# A minibinder against ribosome-binding factor A

The target was ribosome-binding factor A from unclassified Candidatus Dependentiae.

Target sequence: MRSTVQDIKRRQKESLLYREISKLFLEVALDNPGFQSLFINKVVLSPDKGLCTVYFYSPKGIDFFKTQLEALKLFKPSLRKALSQTINSRRVPQIVFAFDSQLEKQEHIEQLLDQIKQEND

Starting binder sequence: MRLSLREKIQIFIKILEKNGPSFNDEEGEEFIAQFFKTLRDFREQGERFSEEDIEDALEAKRLFIRFFRRNA

The predicted pose of the binder on its target:
């Protein structure tokens, strides 16, 4: 049980990174129409916390995501700078952008949540 | 009557809940364009997004994706 303390801390940092990256990306998307069809599904931090993978989805599909990769690379330096000012960490992890091909699992969870809202209404 | 940003975002959420399943591609694109215009206009007034504004905006985006989650 106590051996999971490092996992708990990693999950907490993932949640912080997800929230901060999502905020920054939302603001950048205001001025970048191509980003407006990109959605951050999750953030995964490597066990050593040196690599942060940001998983995107788009209703326009993975080929559209690939067309946005060059623009996303231009966002990365600004993202890392903003994160260094916001998170209380000795190092900002390296950022990698990827497409979340496992979205179907997330769809099941969202459908269950929608059913719960209708039942509680 | 003047609506807060949170109230405007909740209107977008209600529109998605009611009409989202019936949106065609053009209606979905117009919806997301109007959603981002609303956020952009708020920022241009010199306002900063609160934590609650950001959380509500992200929830609206997640709900939107449920109706447009894949290409045909």
């Amino acid at each position: 049980m106590r051996s999971t303390v490092q996992d708990i801390k990693r999950r907490q940092k993932e949640s912080l990174l997800y929230r901060e990256i999502s905020k920054l990306f939302l603001e950048v998307a205001l001025d970048n129409p191509g980003f407006q069809s990109l959605f951050i599904n999750k953030v995964v931090l490597s066990p050593d916390k040196g690599l942060c993978t940001v998983y995107f989805y788009s209703p326009k599909g993975i080929d559209f995501f690939k067309t946005q990769l060059e623009a996303l690379k231009l966002f990365k330096p600004s993202l890392r700078k903003a994160l260094s000012q916001t998170i209380n960490s000795r190092r900002v992890p390296q950022i990698v952008f990827a497409f979340d091909s496992q979205l179907e699992k997330q769809e099941h969870i969202e459908q269950l949540l929608d059913q719960i809202k209708q039942e509680n209404d | 009557m003047r609506l807060s940003l949170r109230e405007k975002i909740q209107i977008f959420i209600k529109i998605l809940e009611k009409n989202g399943p019936s949106f065609n591609d053009e209606e979905g694109e117009e919806f997301i364009a109007q959603f981002f215009k609303t956020l952009r206009d708020f920022r241009e007034q010199g306002e900063r997004f609160s934590e609650e504004d950001i959380e509500d905006a992200l929830e609206a985006k997640r709900l939107f994706i449920r109706f447009f989650r894949r290409n045909a």

All structures and binding effects described here were computed rather than measured.

## Binder helices 2 and 3

The first mutant carried E51->L, L58->V and R62->K, and was predicted to bind less strongly than the starting design, which served as the current lead. Binder E51 had formed a salt bridge with target K23, L58 had rested against target S22, and R62 had grazed target Y18. The mutant could not be placed reliably, so the loss of the charge pair was only a plausible cause.

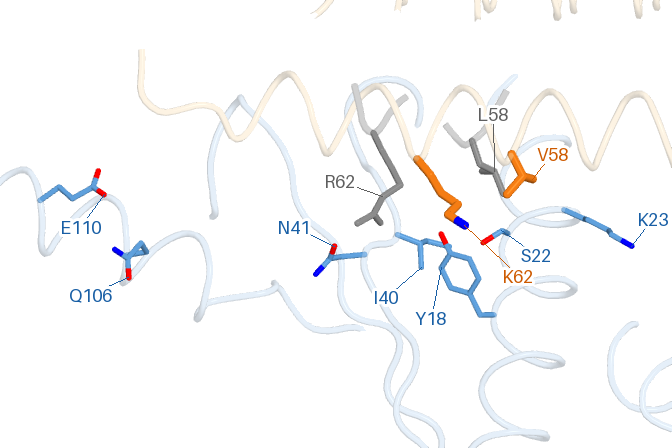
R62->K and L58->V, with old side chains in gray, new ones in orange, and target residues including Y18, S22 and K23 in blue. Each close-up shows one of several predicted models, with close polar atoms joined by dashes; the text counts only contacts that most of the models share.

For R43->K, R62->E and R69->L, the computed verdict was probably no real difference in affinity, and the lead stayed. Binder position 43 traded contact with target L30 and a salt bridge to D31 for a bridge to E27, while the new E62 hydrogen-bonded to target Y18. L69 still lay against target Y57, L103 and E107 without the arginine's bridge to E107, suggesting that this bridge was dispensable or compensated.

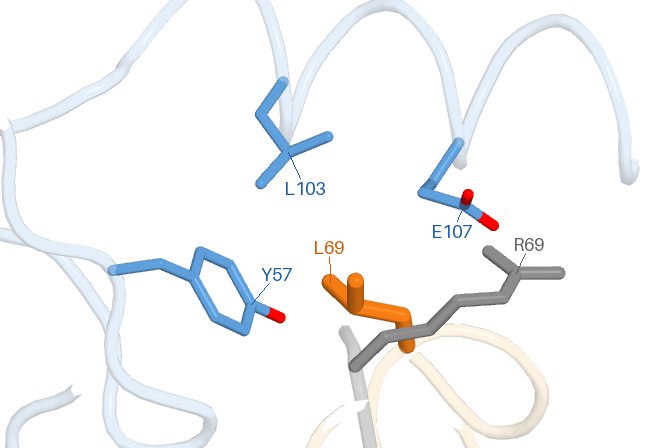
R69->L beside target Y57, L103 and E107, with the old binder laid onto the new pose.

Predicted affinity after E17->A and F36->L was greatly reduced, and no dependable binding pose emerged. Binder E17 had made no lasting contact, whereas F36 had nestled among target L26, A29, L30 and Q36. Leucine may have been too small for that largely nonpolar patch.

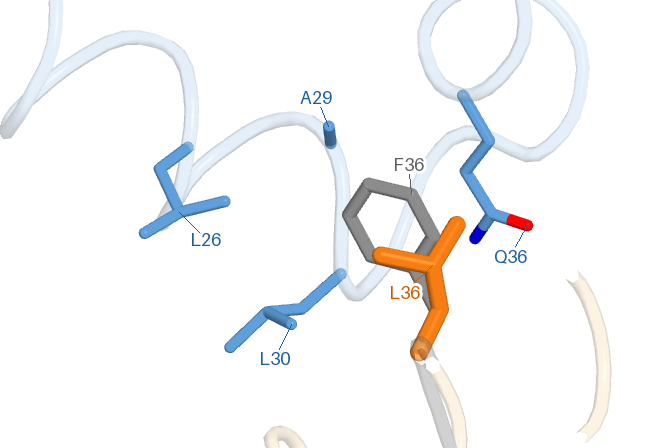
F36->L among target L26, A29, L30 and Q36, with the mutant laid onto the earlier design's pose.

Pairing F36->L with F64->A seemed, in the model, to weaken binding. Besides shrinking position 36 again, it removed the binder ring that had leaned on target F39. Lost hydrophobic contact was a reasonable explanation, though the pose was uncertain.

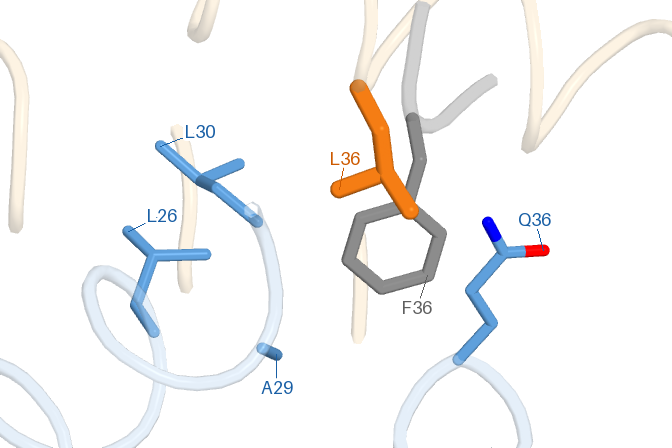
F36->L with target L26, A29, L30 and Q36.

## Polar contacts around target Q36, R19 and K23

The prediction for I32->N and E55->D was a probable gain in affinity, and this mutant became the current lead. Binder I32 had only brushed target Q36, but the asparagine amide hydrogen-bonded to its backbone. E55 had lacked a steady partner, while the shorter D55 formed a salt bridge with target R19. Binder I65 also gained contact with target P59. Either substitution, or both, could have supplied the benefit.

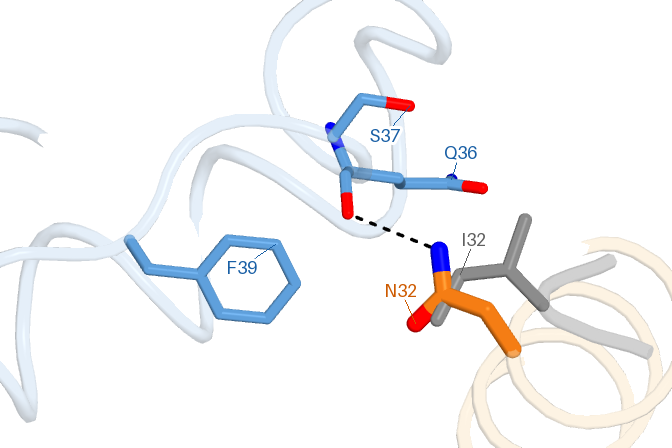
I32->N near target Q36, S37 and F39.

Modelled affinity after E29->A, E51->K and R70->E fell sharply, leaving no trustworthy pose. Binder E29 had scarcely reached target K60 and R70 had no regular partner, but E51 had bridged target R19 and K23 in the current lead. A lysine facing those positive charges would probably have been repelled.

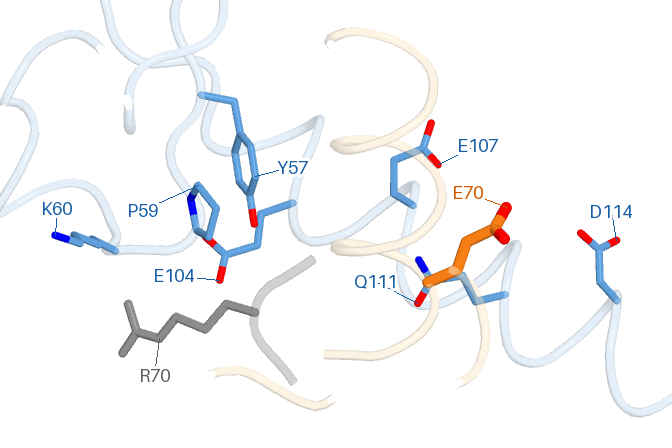
R70->E near target Y57, E104 and E107, with the mutant laid onto the earlier design's pose.

## Along the target helix from R19 to L30

The mutant with L39->V, R43->M and F49->M appeared weaker than the current lead in the prediction. All three original residues had touched target L30, with L39 also meeting target L26 and R43 pairing with target D31. The replacements were all nonpolar, so hydrophobicity alone was apparently insufficient, but their contacts could not be established.

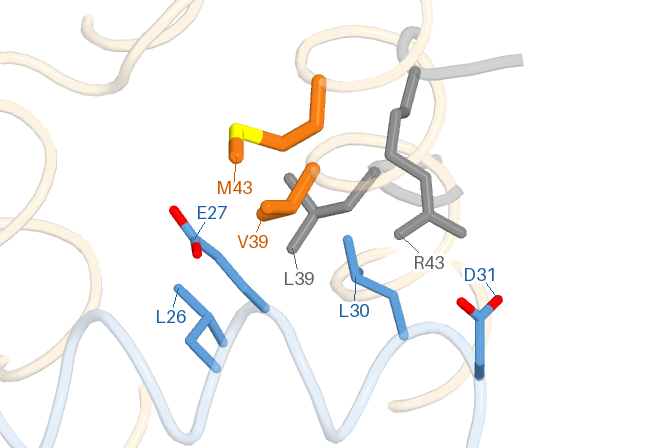
R43->M and L39->V beside target L26, E27, L30 and D31.

For E51->H and D55->E, the calculation pointed to a loss in affinity. The binder's salt bridges to target R19 and K23 disappeared, and both new side chains merely skimmed K23. Histidine is mostly neutral, and glutamate at 55 had also failed to pair in the starting design, so both charge and side-chain length seemed to matter.

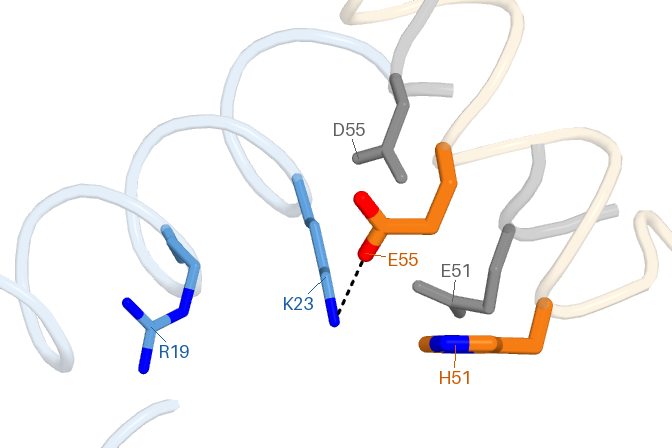
E51->H and D55->E opposite target R19 and K23.

Predicted affinity after E51->L and R69->G was much lower, and the pose was unresolved. The mutant gave up the acid facing target R19 and K23, along with the arginine that had covered target Y57 and L103 and paired with E107. Every mutant lacking E51 fared worse, although none changed that residue alone.

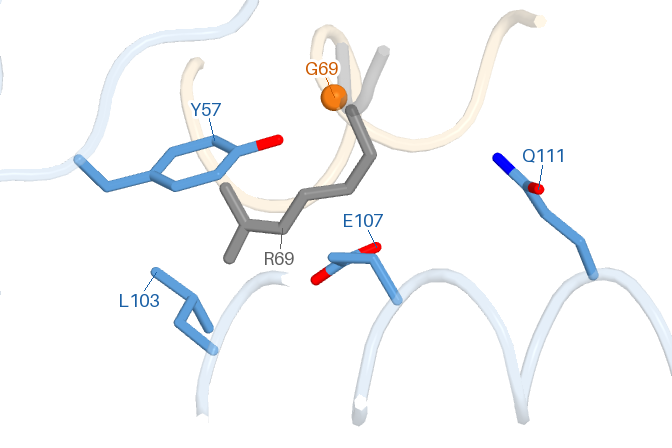
R69->G near target Y57, L103, E107 and Q111.

## Target F39 and the neighboring helix

With F64->Y and F67->L, the binder was expected to bind about as strongly as the current lead, which was retained. Tyrosine preserved the contact with target F39, consistent with its similar ring. Neither residue at binder position 67 engaged the target persistently.

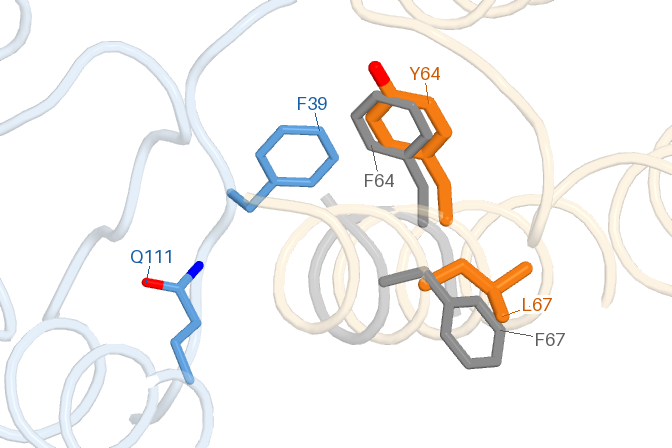
F64->Y and F67->L with target F39 and Q111.

The computed reading of R43->Q and K61->A was probably a large loss in affinity, with no reliable placement. Binder R43 had contacted target L30 and D31, and K61 had lain against target F39. Lysine has a long hydrocarbon stem that can cover an aromatic ring, and alanine may have left a gap.

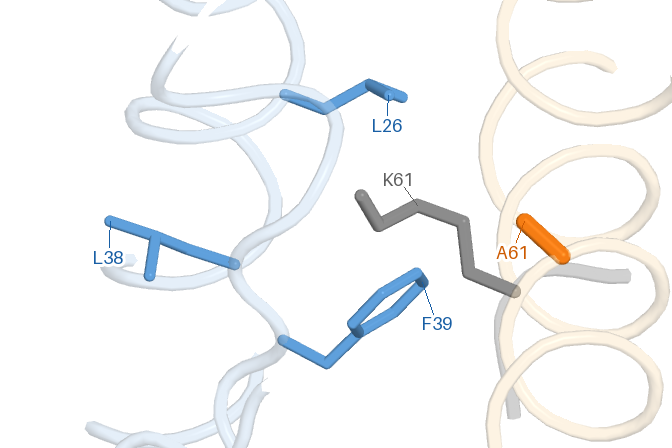
K61->A near target L26, L38 and F39, with the mutant laid onto the earlier design's pose.

Modelled affinity after L39->P and K61->E dropped steeply, again without a credible pose. Proline probably disturbed binder helix 2, where L39 had met target L26 and L30. Glutamate reversed the charge and shortened the stem beside target F39, and the two effects could not be separated.

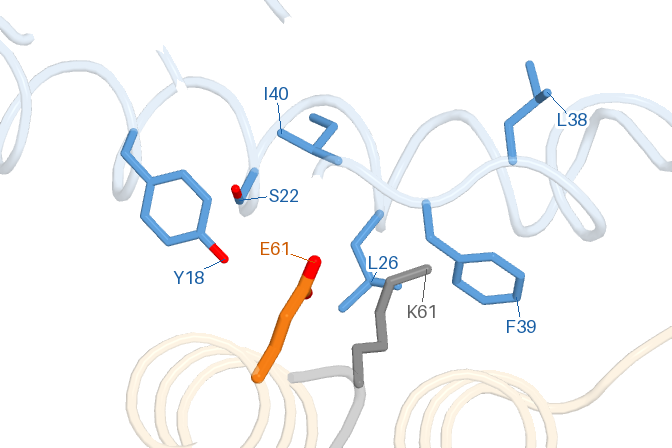
K61->E near target L26, L38, F39 and I40.

The mutant bearing R43->I and R62->M seemed to match the current lead in predicted binding and was not adopted. I43 lost the bridge to target D31 and only grazed L30, while M62 lightly touched target Y18, I40 and N41. Binder I65 also lost contact with target P59. This tolerance at position 43 suggested that K61->A had been the costlier partner of R43->Q.

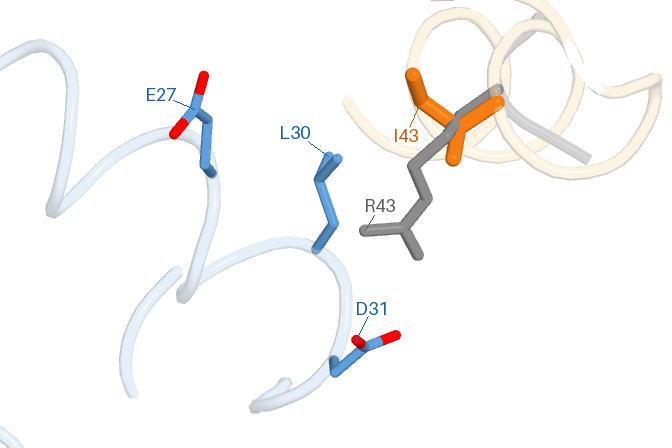
R43->I beside target E27, L30 and D31.

For L58->N and F64->T, the forecast was a large loss in affinity. Binder L58 had sat against target S22, and F64 against target F39. More polar replacements, one of them much smaller, probably made poorer packing surfaces, though no firm pose was available to show it.

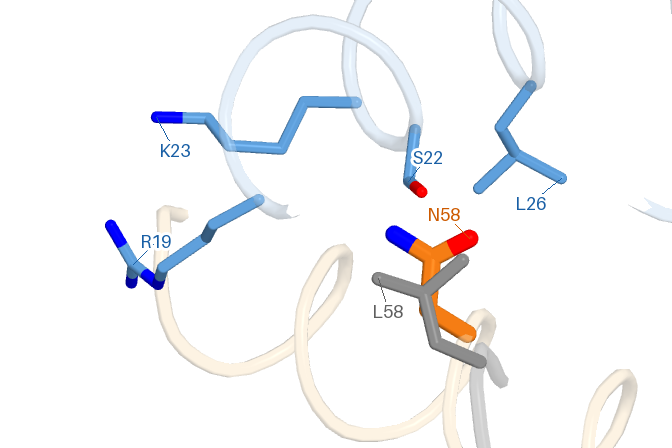
L58->N among target R19, S22, K23 and L26.

## The patches around target L26 and Y57

Predicted affinity after F36->W, I65->M and R69->V was essentially unchanged, so the lead stood. Tryptophan occupied the same patch as phenylalanine, and M65 kept target F39 and Y57 while exchanging P59 for N41. V69 retained only target Y57, and binder R40 lost a hydrogen bond to the backbone of target L30. Gains and losses may have cancelled.

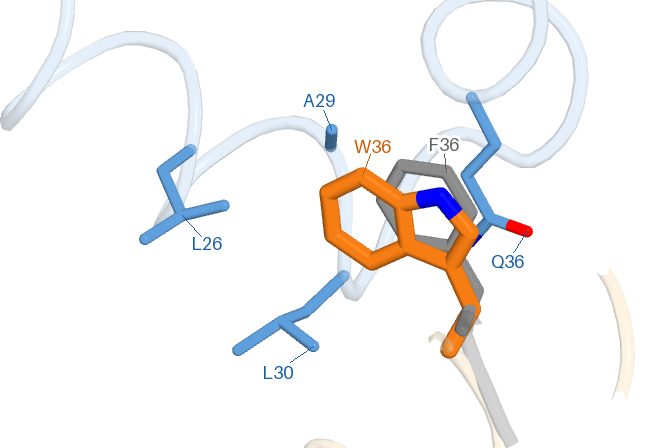
F36->W among target L26, A29, L30 and Q36.

Combining D55->Y with L58->N appeared, by computation, to weaken binding greatly and left the pose undetermined. Tyrosine could not replace the aspartate's salt bridge with target R19, and asparagine again displaced the leucine beside target S22. Both mutants containing N58 fared badly, hinting at a preference for leucine there.

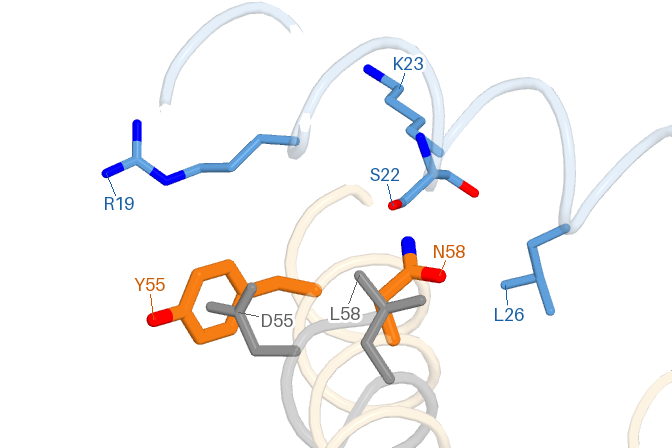
L58->N and D55->Y facing target R19, S22, K23 and L26.

The model's verdict on I65->M and R70->Y was a probable gain in affinity, and both entered the current lead. M65 kept the isoleucine's contacts with target F39 and Y57 but not P59. Y70 just reached target E107, where the arginine had made no stable contact. These contacts did not explain the gain.

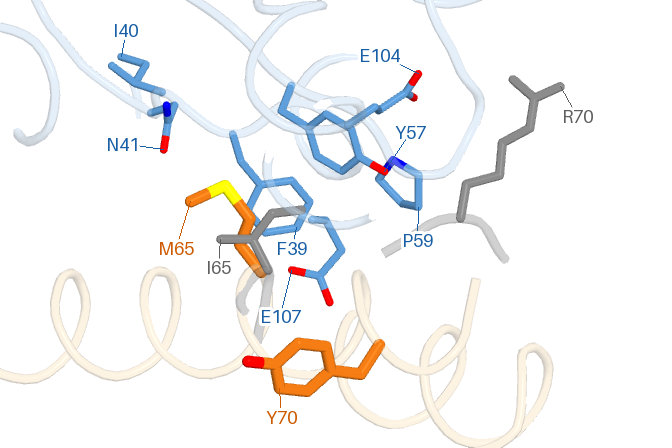
I65->M and R70->Y near target F39, Y57, P59 and E107.

Computed affinity after F36->W, K61->Q and F64->M improved, and all three were carried forward. W36 filled the patch of target L26, A29, L30 and Q36 and added a hydrogen bond to the Q36 backbone, which an indole NH can donate and phenylalanine cannot. Q61 and M64 both stayed against target F39, although the lysine's hydrogen bond to the backbone of target L38 was lost.

Elsewhere, binder R43 gained a salt bridge with target E27 and F49 settled against that residue, while binder L39 and L58 eased away from target L30 and L26, respectively. The tryptophan's bond was an attractive explanation, but no mutant isolated it.

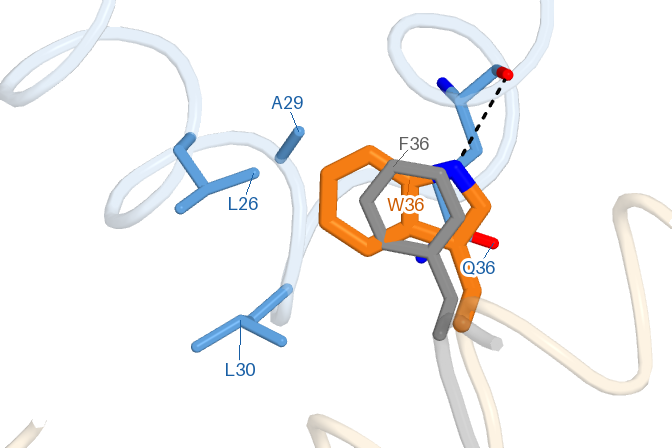
F36->W with target L26, A29, L30 and Q36.

The mutant with L39->M, I54->M and M65->K was predicted to bind far less strongly than the current lead, and its pose shifted. Binder position 39 remained marginal, and M54 added target L26 to the contact with K23. In the lead, M65 had covered target F39, N41, Y57 and L103. Lysine kept F39 and N41 and hydrogen-bonded to N41 and the I40 backbone, but left Y57 and L103.

Binder W36 lost its hydrogen bond, and R43 and F49 lost target E27. New contacts from binder D55 to target K23 and from binder F68 to target F39 evidently did not compensate. A charge at position 65 may have suited that largely nonpolar surface poorly.

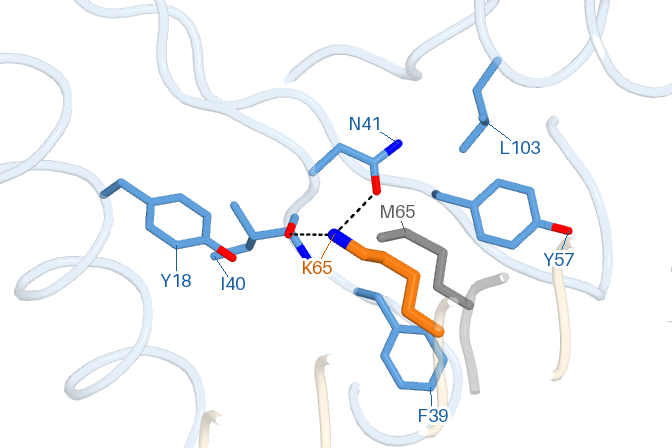
M65->K among target F39, I40, N41, Y57 and L103.

## The interface as a whole

The best design combined I32->N, F36->W, E55->D, K61->Q, F64->M, I65->M and R70->Y. It was predicted to bind far better than the starting design, with a confidently modelled interface.

Final binder sequence: MRLSLREKIQIFIKILEKNGPSFNDEEGEEFNAQFWKTLRDFREQGERFSEEDIDDALEAQRLMMRFFRYNA

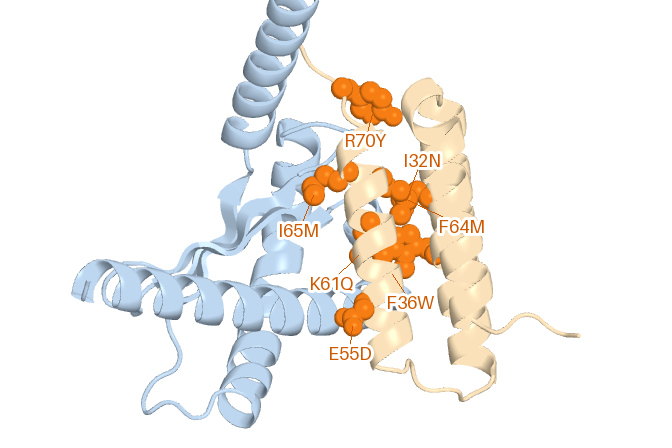
The whole final complex, with the target in pale blue, the binder in pale orange and side chains that differ from the start as orange spheres.

On binder helix 2, the predictions favored a large aromatic residue at 36 against target L26, A29 and L30, with N32 and W36 hydrogen-bonding to the backbone of target Q36. On helix 3, they favored glutamate at 51 and aspartate at 55 opposite the basic patch of target R19 and K23, and leucine at 58 beside target S22. Around target F39 and Y57, they favored lysine or glutamine at binder position 61, an aromatic residue or methionine at 64, and a nonpolar residue such as methionine at 65. Binder positions 43, 62 and 69 accepted more varied chemistry.

The changes to avoid, all inferred from mutants with several substitutions, were removing the acids at binder positions 51 and 55, shrinking 36 or 58, and placing a small residue at 61 or 64. The predictions also disfavored replacing leucine at 39, or introducing glutamate at 61 or lysine at 65.